Shaping an antibody Fv against the helix and strand face of acylphosphatase

This site on acylphosphatase posed a mixed chemical problem. A helix lay beside β-strands, and their few small hydrophobic side chains were scattered among arginines, glutamates and an aspartate. A binder had to cover the greasy spots while compensating any polar group it took out of water. All structures and binding outcomes here came from computation, and none was measured in a laboratory.

Target sequence: MDRAVRIIIHGRVQGVGFRYHARLKGRELKLRGYVRNLPDGSVEVVVRGPQIRIDAFLVFCRRGSPVARVERVEVRELRPGEADGLQGFEIRH

Starting Fv: VH: QVQLQQSGAELAKPGASVNLSCKASGYTFTDYSMHWVKQRPGQGLEWIGYIYPKYVILSYNQQFKDKATLTADKSSSTAYMQLSRLTYEDSSVYYCARGLPGKIPGSYGMAVWGTGTTVTVSS VL: DVLMTQIPLSLPVSLGDQASISCRSSQNLLDYDGNDYLEWYLQKPGQSPKLLIYKASNRFSGVPDRFSGSGSGTDFTLKISRVEAEDLGVYYCFQRIYHTGTFGSGTKLEIK

Computed backbone of the complex, before any changes:
């Protein structure tokens, strides 16, 4: 059973390799989605896949990249249709 | 044995902020979700959100996203909720409640409740 | 978001009656592990809420066996086989899908 969530990662998370590592992790877990920087300095991830694999991704988000400082990981479950059309796991700009 | 001790009553003016605390004892604080629940006088329960302190994973009811800020201090085993930009509609009892162990984030079955903190917003 | 509809809003009873409370979810609460993440709570006057039932049908520790939960998917029922004075109060269903949570509006169980 697939779930879809939007994750907002707060902290010192831009300009620290977070998106690169998130793409690697998302692909490792065979999740579909994207990661992008938001104007407020946070990072957005939208991800779809099996609940167990999304849970593993959430654990990764707490660590982030080697130099990131993640302060909190906010999760919202997405409504039907909000995660349609995702292929692979890519960085978006 | 397992206890959630909530901070005392708050009296605040419209536009102010308050910080409510929920000190946990008798269990491993980081292994369980902590939920916050609002109840206006004579009204039903409204789920505000939860925090899972181990990974600082949190989720909000969207109605409270711009009202409540959930945090946790692992060293003191204390969960906090800040309520901002208070209005008269924020006058309520606010409960913290601990979930049962479960999936990551393990958060179902609010089995242990605090006694509530009354917030009164008055000019 | 997930909506929880609870019926009835008020349930007057005599002591010893059977009582039945319904809860409907706008989304399927059945998870991949075969459990329905639906809970029931009782709030007695002047008290904090207390957990009665979790995962639709599991009684929490210390809850009398006159309470039973049933249902799956979107439709759930709490039954009290013989109402006692200590059972009076407001009953809430609560959905706990993954990262969400929603209370029903409540059912007040009160003496006729």
């Amino acid at each position: 059973m697939d779930r879809a969530v939007r994750i907002i990662i707060h902290g010192r998370v831009q300009g620290v390799g977070f998106r690169y590592h998130a793409r690697l992790k998302g692909r490792e877990l065979k999740l579909r989605g994207y990661v992008r920087n938001l104007p407020d300095g946070s990072v957005e991830v939208v991800v779809r896949g099996p609940q167990i694999r999304i849970d593993a991704f959430l654990v990764f988000c707490r660590r982030g990249s080697p130099v990131a400082r993640v302060e909190r990981v906010e999760v919202r479950e997405l409504r039907p249709g909000e995660a349609d059309g995702l292929q692979g796991f890519e960085i978006r700009h | 044995q397992v206890q959630l001790q909530q901070s005392g009553a708050e009296l605040a003016k419209p536009g102010a902020s308050v910080n409510l605390s929920c000190k946990a004892s008798g269990y491993t604080f980081t292994d369980y979700s902590m939920h916050w629940v609002k109840q206006r006088p004579g009204q039903g329960l409204e789920w505000i959100g939860y925090i899972y302190p181990k990974y600082v994973i949190l989720s909000y009811n969207q109605q409270f996203k711009d009202k409540a800020t959930l945090t946790a201090d692992k060293s003191s085993s204390t969960a906090y909720m800040q309520l901002s930009r208070l209005t008269y509609e924020d006058s309520s009892v606010y409960y913290c409640a601990r979930g049962l162990p479960g999936k990551i984030p393990g958060s179902y079955g609010m089995a242990v409740w605090g006694t509530g903190t009354t917030v009164t917003v008055s000019s | 978001d997930v909506l929880m509809t609870q019926i009835p809003l008020s349930l007057p009873v005599s002591l010893g009656d059977q009582a039945s409370i319904s809860c409907r979810s706008s989304q399927n609460l059945l998870d991949y592990d075969g459990n329905d993440y639906l809970e029931w709570y009782l709030q007695k006057p002047g008290q904090s809420p207390k957990l009665l039932i979790y995962k639709a049908s599991n009684r929490f520790s210390g809850v009398p066996d006159r309470f039973s939960g049933s249902g799956s998917g979107t439709d759930f029922t709490l039954k009290i086989s013989r109402v006692e004075a200590e059972d009076l109060g407001v009953y809430y269903c609560f959905q706990r899908i993954y990262h969400t949570g929603t209370f029903g509006s409540g059912t007040k169980l009160e003496i006729k």

Numbering runs sequentially along each chain, without an antibody numbering scheme. Binder residues carry VH or VL, and unlabelled residues belong to the target. Each variant was built on the running best and compared with it, beginning with the starting Fv.

The first variant combined VH Y55H/VL H99N. VH Tyr55, in CDR-H2, had rested against Val59 and Arg62, and VL His99, in CDR-L3, against Val75. It was predicted to bind much more weakly. No reliable pose emerged, so the idea that smaller side chains left these surfaces uncovered remained a guess.

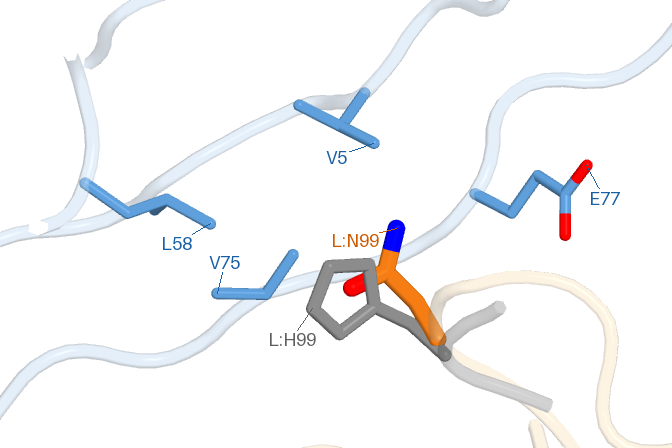
VL H99N near Val5, Leu58, Val75 and Glu77, with the old side chain gray, the new one orange and target residues blue. Here and below, any dashes link polar atoms that lie close in one sampled model; the description keeps to bonds found in a majority of the models.

VH Y55F/VL Y98K removed the VH Tyr55 hydroxyl and replaced VL Tyr98, which had lain across Arg3, Val5, Gln51, Ile54, Asp55 and Glu77 and hydrogen-bonded to Asp55. The pair was predicted to impair binding severely. VH Phe55 stayed on Arg62 but left Val59. VL Lys98 formed a salt bridge with Asp55 yet packed only against Gln51, suggesting that an ion pair was poor payment for the ring's broad coverage.

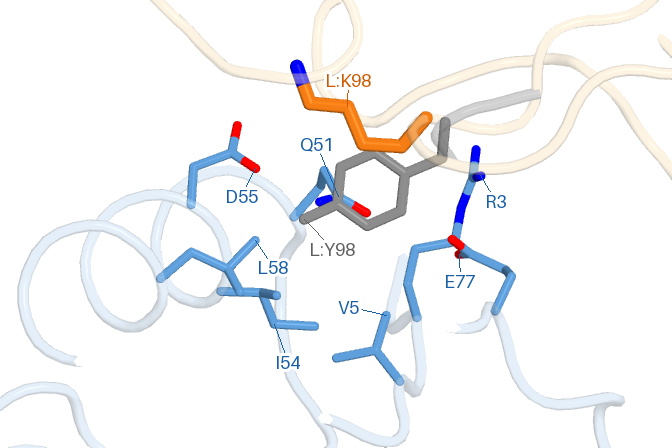
VL Y98K with Arg3, Val5, Gln51, Ile54, Asp55 and Glu77.

In VH S59G/VL Y98H, the same tyrosine changed along with VH Ser59, which had hydrogen-bonded to the Val75 backbone. By the model, this variant was far less likely to bind. Its placement was uncertain, but glycine has no hydroxyl and histidine has a shorter reach than tyrosine, so either could have mattered.

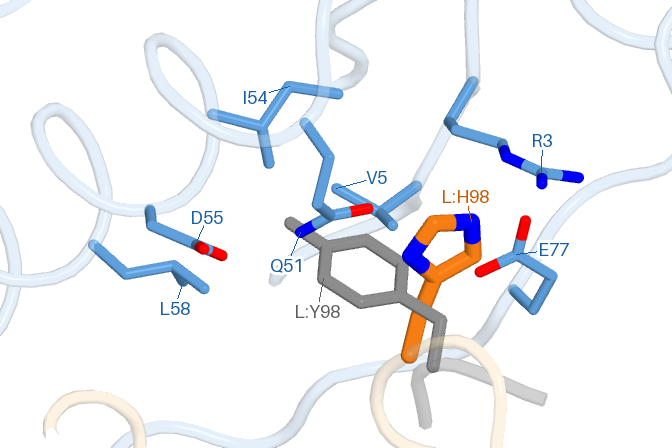
VL Y98H beside Val5, Ile54, Asp55 and Glu77.

VH V56I/I57S altered neighbours in CDR-H2. VH Val56 had touched Arg62, Glu71 and Arg72 and paired its backbone with Val73, against which VH Ile57 packed. Predicted binding was much weaker, with no dependable pose. Added bulk at one position or lost hydrophobic surface at the other may have disturbed the strand pairing.

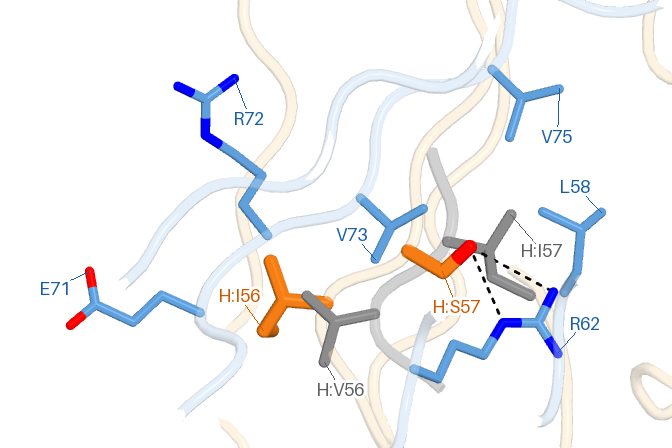
VH V56I/I57S near Arg62, Glu71, Arg72 and Val73.

Next came VL D31E/Y98W, enlarging both the tyrosine and VL Asp31, a CDR-L1 residue that had salt-bridged Arg3 and hydrogen-bonded to Gln51. This was predicted to impair binding. VL Trp98 reproduced the tyrosine's contacts and VL Glu31 kept the salt bridge, but the bond from VL 31 to Gln51 disappeared, as did VH Ile104's packing on Asp55. The larger residues perhaps shifted the fit.

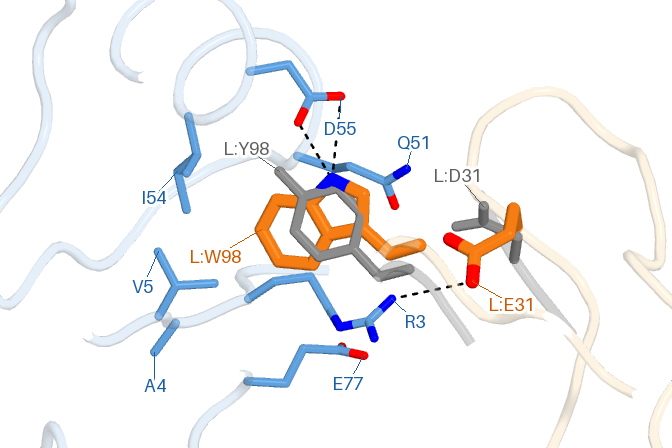
VL D31E/Y98W with Arg3, Val5, Gln51, Asp55 and Glu77.

VH S59V/VL Y98F took away the hydroxyls of the serine bonded to Val75 and the tyrosine bonded to Asp55. The variant was predicted to bind far more weakly, and the model could not settle on a pose. Stripping hydrogen-bond donors was a plausible cause, though their separate costs were unknown.

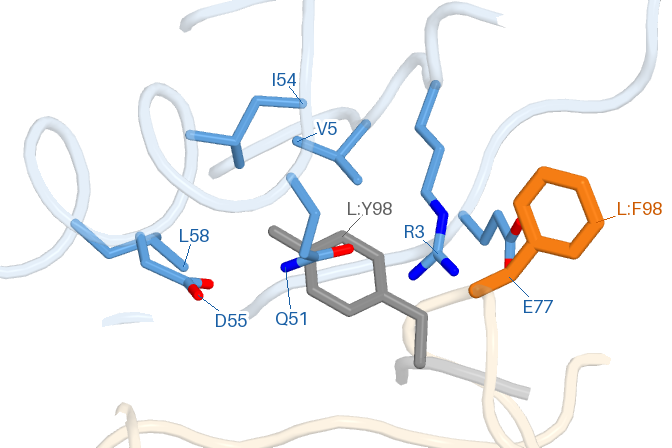
VL Y98F near Val5, Gln51, Ile54 and Asp55.

With VL Y32H/T100V, the residues replaced were VL Tyr32, which had covered Gln51 and Ile52, and VL Thr100, which had only grazed Glu77. The result was less likely to bind, by the model. VL His32 lay against Met1 and Pro50 instead, and VL Val100 packed on Glu77. Meanwhile VL Tyr98 lost Gln51 and Asp55, so the new contacts seemed to come at the expense of the grip on the helix.

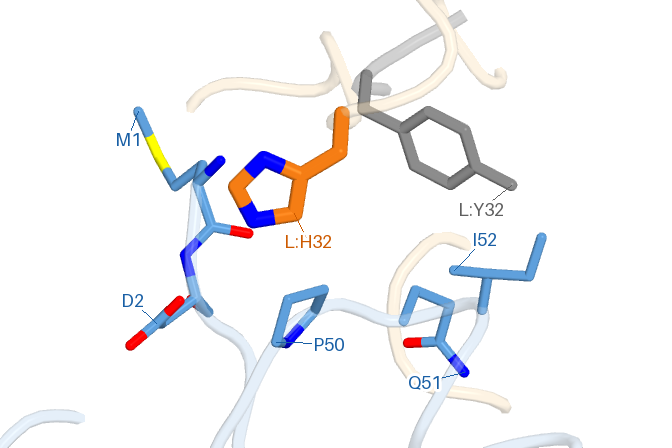
VL Y32H among Met1, Pro50, Gln51 and Ile52.

VL L29S/I97H changed VL Leu29, which had no lasting target contact, and VL Ile97, which had brushed Arg3 and Glu77. It was predicted to bind more tightly and became the running best. VL Ser29 made no steady contact, and VL His97 only skimmed Glu77. Elsewhere VL Asp1 gained a salt bridge to Arg79, while VL Tyr98 stopped packing on Asp55 but kept its hydrogen bond. Any benefit was probably indirect, perhaps through loop positioning.

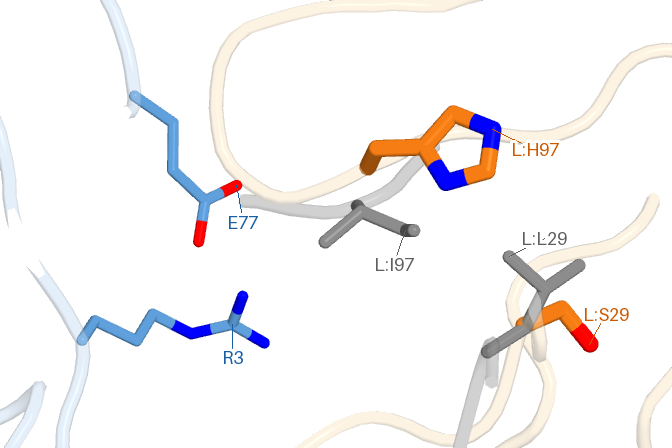
VL L29S/I97H with Arg3 and Glu77.

VH K54A/Y55R followed. VH Lys54 had scarcely reached Arg62, whereas VH Tyr55 had leaned on it and on Val59. These changes were predicted to impair binding greatly. VH Arg55 packed on Arg62 and made a backbone hydrogen bond with it, but lost Val59, and VH Val56 slipped off Arg62. Like charges may have added to the cost of losing the tyrosine.

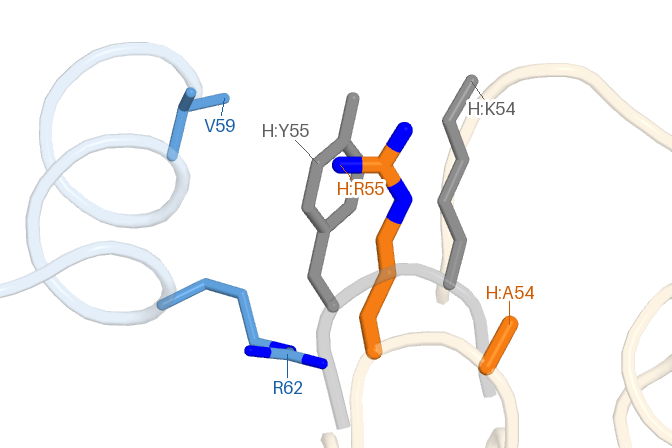
VH K54A/Y55R beside Val59 and Arg62.

VH S33A/VL Y98N paired a CDR-H1 serine lacking steady contacts with the tyrosine, then touching Arg3, Val5, Gln51 and Glu77 and bonded to Asp55. Much weaker binding was predicted. VL Asn98 hydrogen-bonded to Gln51 and touched Glu77, but gave up Arg3, Val5 and Asp55. It was probably too small to span the patch.

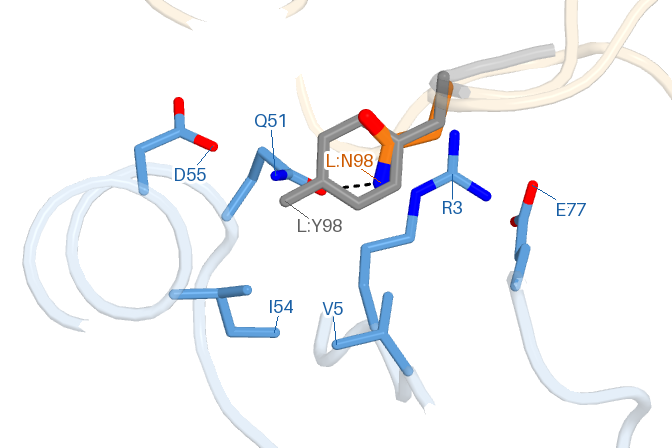
VL Y98N with Arg3, Val5, Gln51, Asp55 and Glu77.

VL D31N/H97L neutralized the aspartate paired with Arg3 and replaced the histidine at the fringe of Glu77. The combination was predicted to improve binding, and both changes were carried forward. VL Asn31 hydrogen-bonded to Arg3, while VL Leu97 remained peripheral. VL Tyr98 regained packing on Ile54 and Asp55 and added a backbone hydrogen bond with Glu77. Better seating of that ring may have outweighed the lost salt bridge.

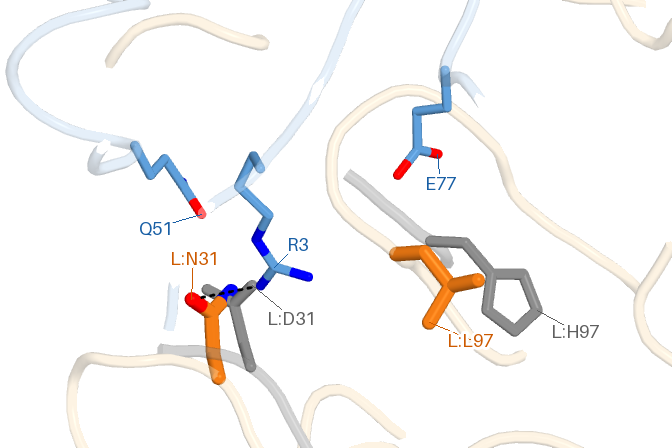
VL D31N/H97L near Arg3, Gln51 and Glu77.

In VH L58P/VL Y32R, the tyrosine over Gln51 and Ile52 changed together with VH Leu58, which had packed on Arg72 and Glu74 and paired its backbone with Val73 and Val75. The model rated it far less likely to bind and gave no trustworthy pose. Proline lacks the backbone NH used in strand pairing, a likely problem, although the arginine could also have contributed.

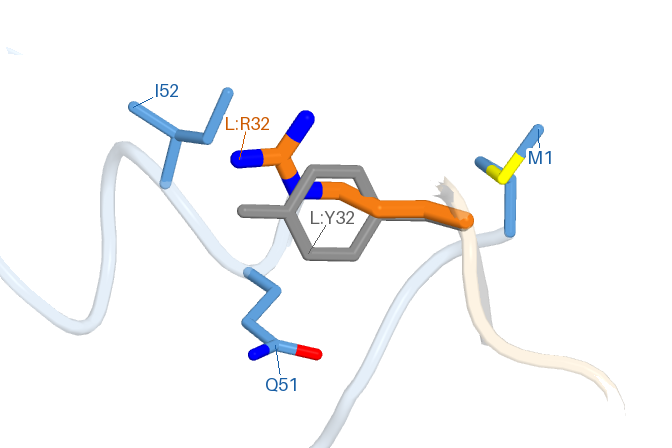
VL Y32R, laid onto the earlier design's pose, with Met1, Gln51 and Ile52.

VL Y98R/T100N replaced the tyrosine spanning helix and strands, plus the threonine, which by then hydrogen-bonded to Glu77. It was predicted to bind more weakly. VL Arg98 salt-bridged Asp55 and packed only on Gln51, while VL Asn100 hardly reached Glu77. As with lysine, charge apparently could not replace aromatic coverage.

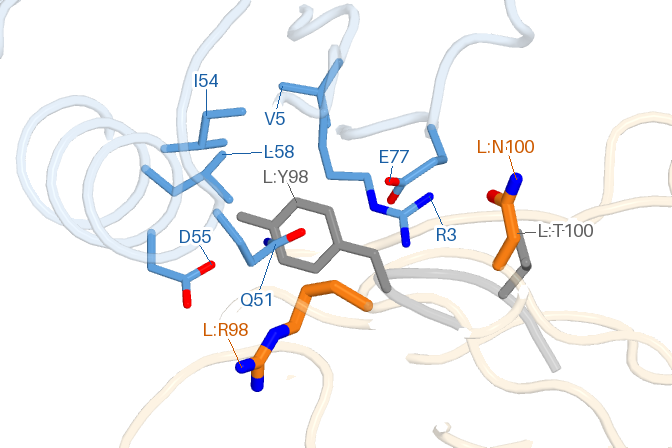
VL Y98R/T100N with Val5, Gln51, Asp55 and Glu77.

VH L58F/VL L97Q changed the leucine lying on Arg72 and Glu74 and the leucine just short of Glu77. Tighter binding was predicted, making this the running best. VH Phe58 preserved the backbone pairing and extended its packing to Val73. VH Tyr55 and VH Leu70 gained backbone hydrogen bonds with Arg62 and Arg72, respectively. A flat ring plausibly suited the aliphatic stems of the strand's charged residues, but VL Gln97, though still marginal at the interface, could not be excluded as a contributor.

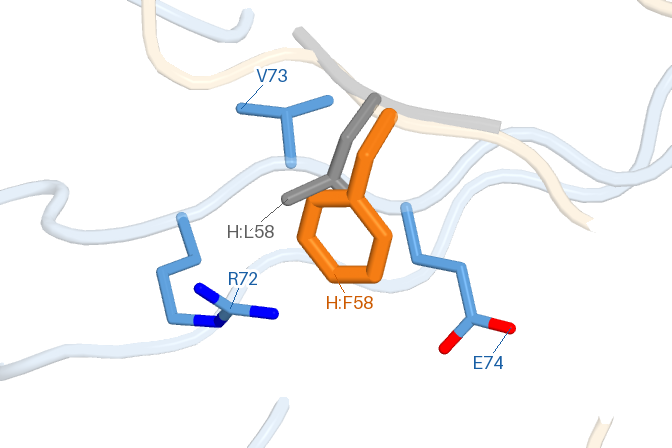
VH L58F against Arg72, Val73 and Glu74.

VH V56K/F58R put positive charges in place of the valine on Arg72 and the phenylalanine across Arg72, Val73 and Glu74. This was predicted to impair binding sharply. Backbone pairing survived, but VH Arg58 packed only on Arg72. VH Lys56 bonded to the Val70 backbone and sat close to Arg62, which VH Tyr55 no longer contacted. Repulsion and lost packing were both likely factors.

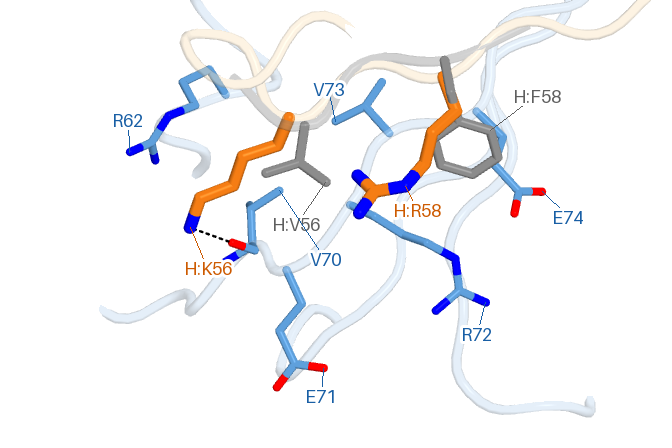
VH V56K/F58R among Arg62, Val70, Arg72 and Glu74.

VH F58W/I104M enlarged that same ring and changed VH Ile104, a CDR-H3 residue by then only brushing Asp55. The variant was much less likely to bind, by the model. VH Trp58 kept the backbone pairing but lost packing on Val73, and VH Met104 reached the target's Leu58. Since leucine at VH 58 had also lacked that Val73 packing, the contacts did not explain so large a drop.

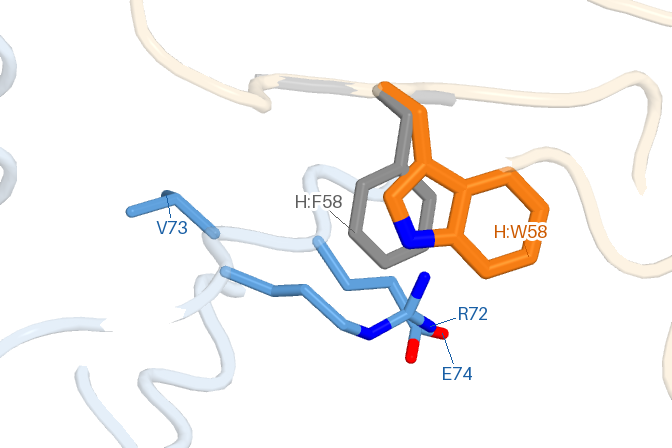
VH F58W with Arg72, Val73 and Glu74.

VH I104V/VL T100N shortened the isoleucine near Asp55 and again replaced the threonine bonded to Glu77. It was predicted to bind about as well, and the running best stayed. VH Val104 packed on Asp55, while VL Asn100 lost steady contact and VL Tyr98 and VL His99 lost their backbone bonds with Glu77. Those bonds were either dispensable or offset, which hinted that Y98R had driven the earlier decline with T100N.

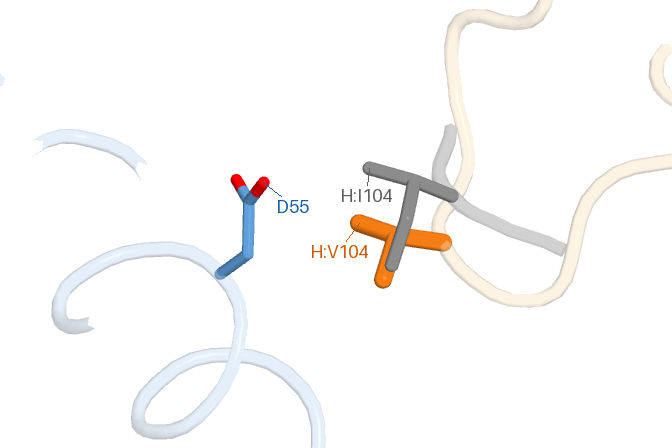
VH I104V beside Asp55.

VH S59E/VL L30I exchanged the serine bonded to the Val75 backbone and a leucine with no regular target contact. Predicted binding became far weaker, and no convincing pose was found. Glutamate is longer and normally cannot donate a hydrogen bond from its side chain, so it may have failed to fill the serine's role.

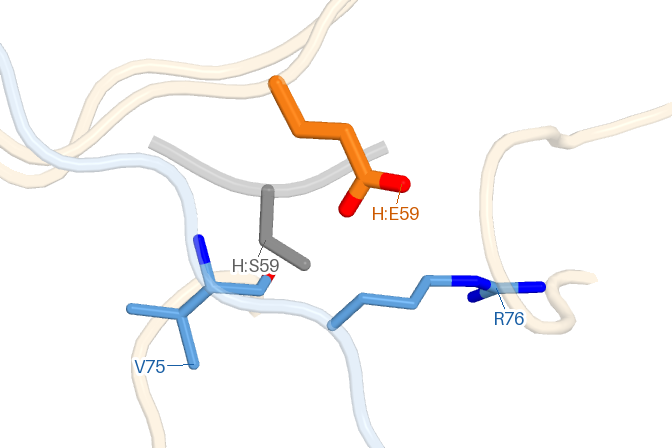
VH S59E near Val75 and Arg76.

The best design overall carried VH L58F and VL L29S/D31N/I97Q. It was predicted to bind much more tightly than the starting Fv, with a confidently modelled interface.

Final Fv: VH: QVQLQQSGAELAKPGASVNLSCKASGYTFTDYSMHWVKQRPGQGLEWIGYIYPKYVIFSYNQQFKDKATLTADKSSSTAYMQLSRLTYEDSSVYYCARGLPGKIPGSYGMAVWGTGTTVTVSS VL: DVLMTQIPLSLPVSLGDQASISCRSSQNSLNYDGNDYLEWYLQKPGQSPKLLIYKASNRFSGVPDRFSGSGSGTDFTLKISRVEAEDLGVYYCFQRQYHTGTFGSGTKLEIK

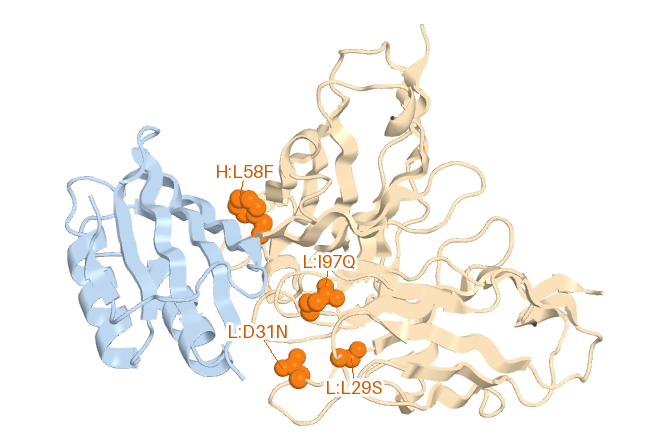
The whole final complex, with the target pale blue, the binder pale orange and side chains that differ from the start as orange spheres.

Because changes always came in pairs, the lessons for single positions remained inferences. The predictions favored a CDR-H2 that paired its backbone with Val73 and Val75, using valine at VH 56, isoleucine at VH 57, phenylalanine at VH 58 and a small hydroxyl, serine, at VH 59. Tyrosine at VH 55 covered Arg62. On the light chain they favored tyrosine at VL 98, spanning Val5 and Ile54 while bonding to Asp55, flanked by VL Tyr32 on Gln51 and Ile52 and VL His99 on Val75. Peripheral VL 97 accepted quite different side chains, and VL 31 did not need a charge. The things to avoid, by the model, were proline in the paired strand, added positive charge near Arg62 and Arg72, and giving up the VL 98 tyrosine, even for a salt bridge.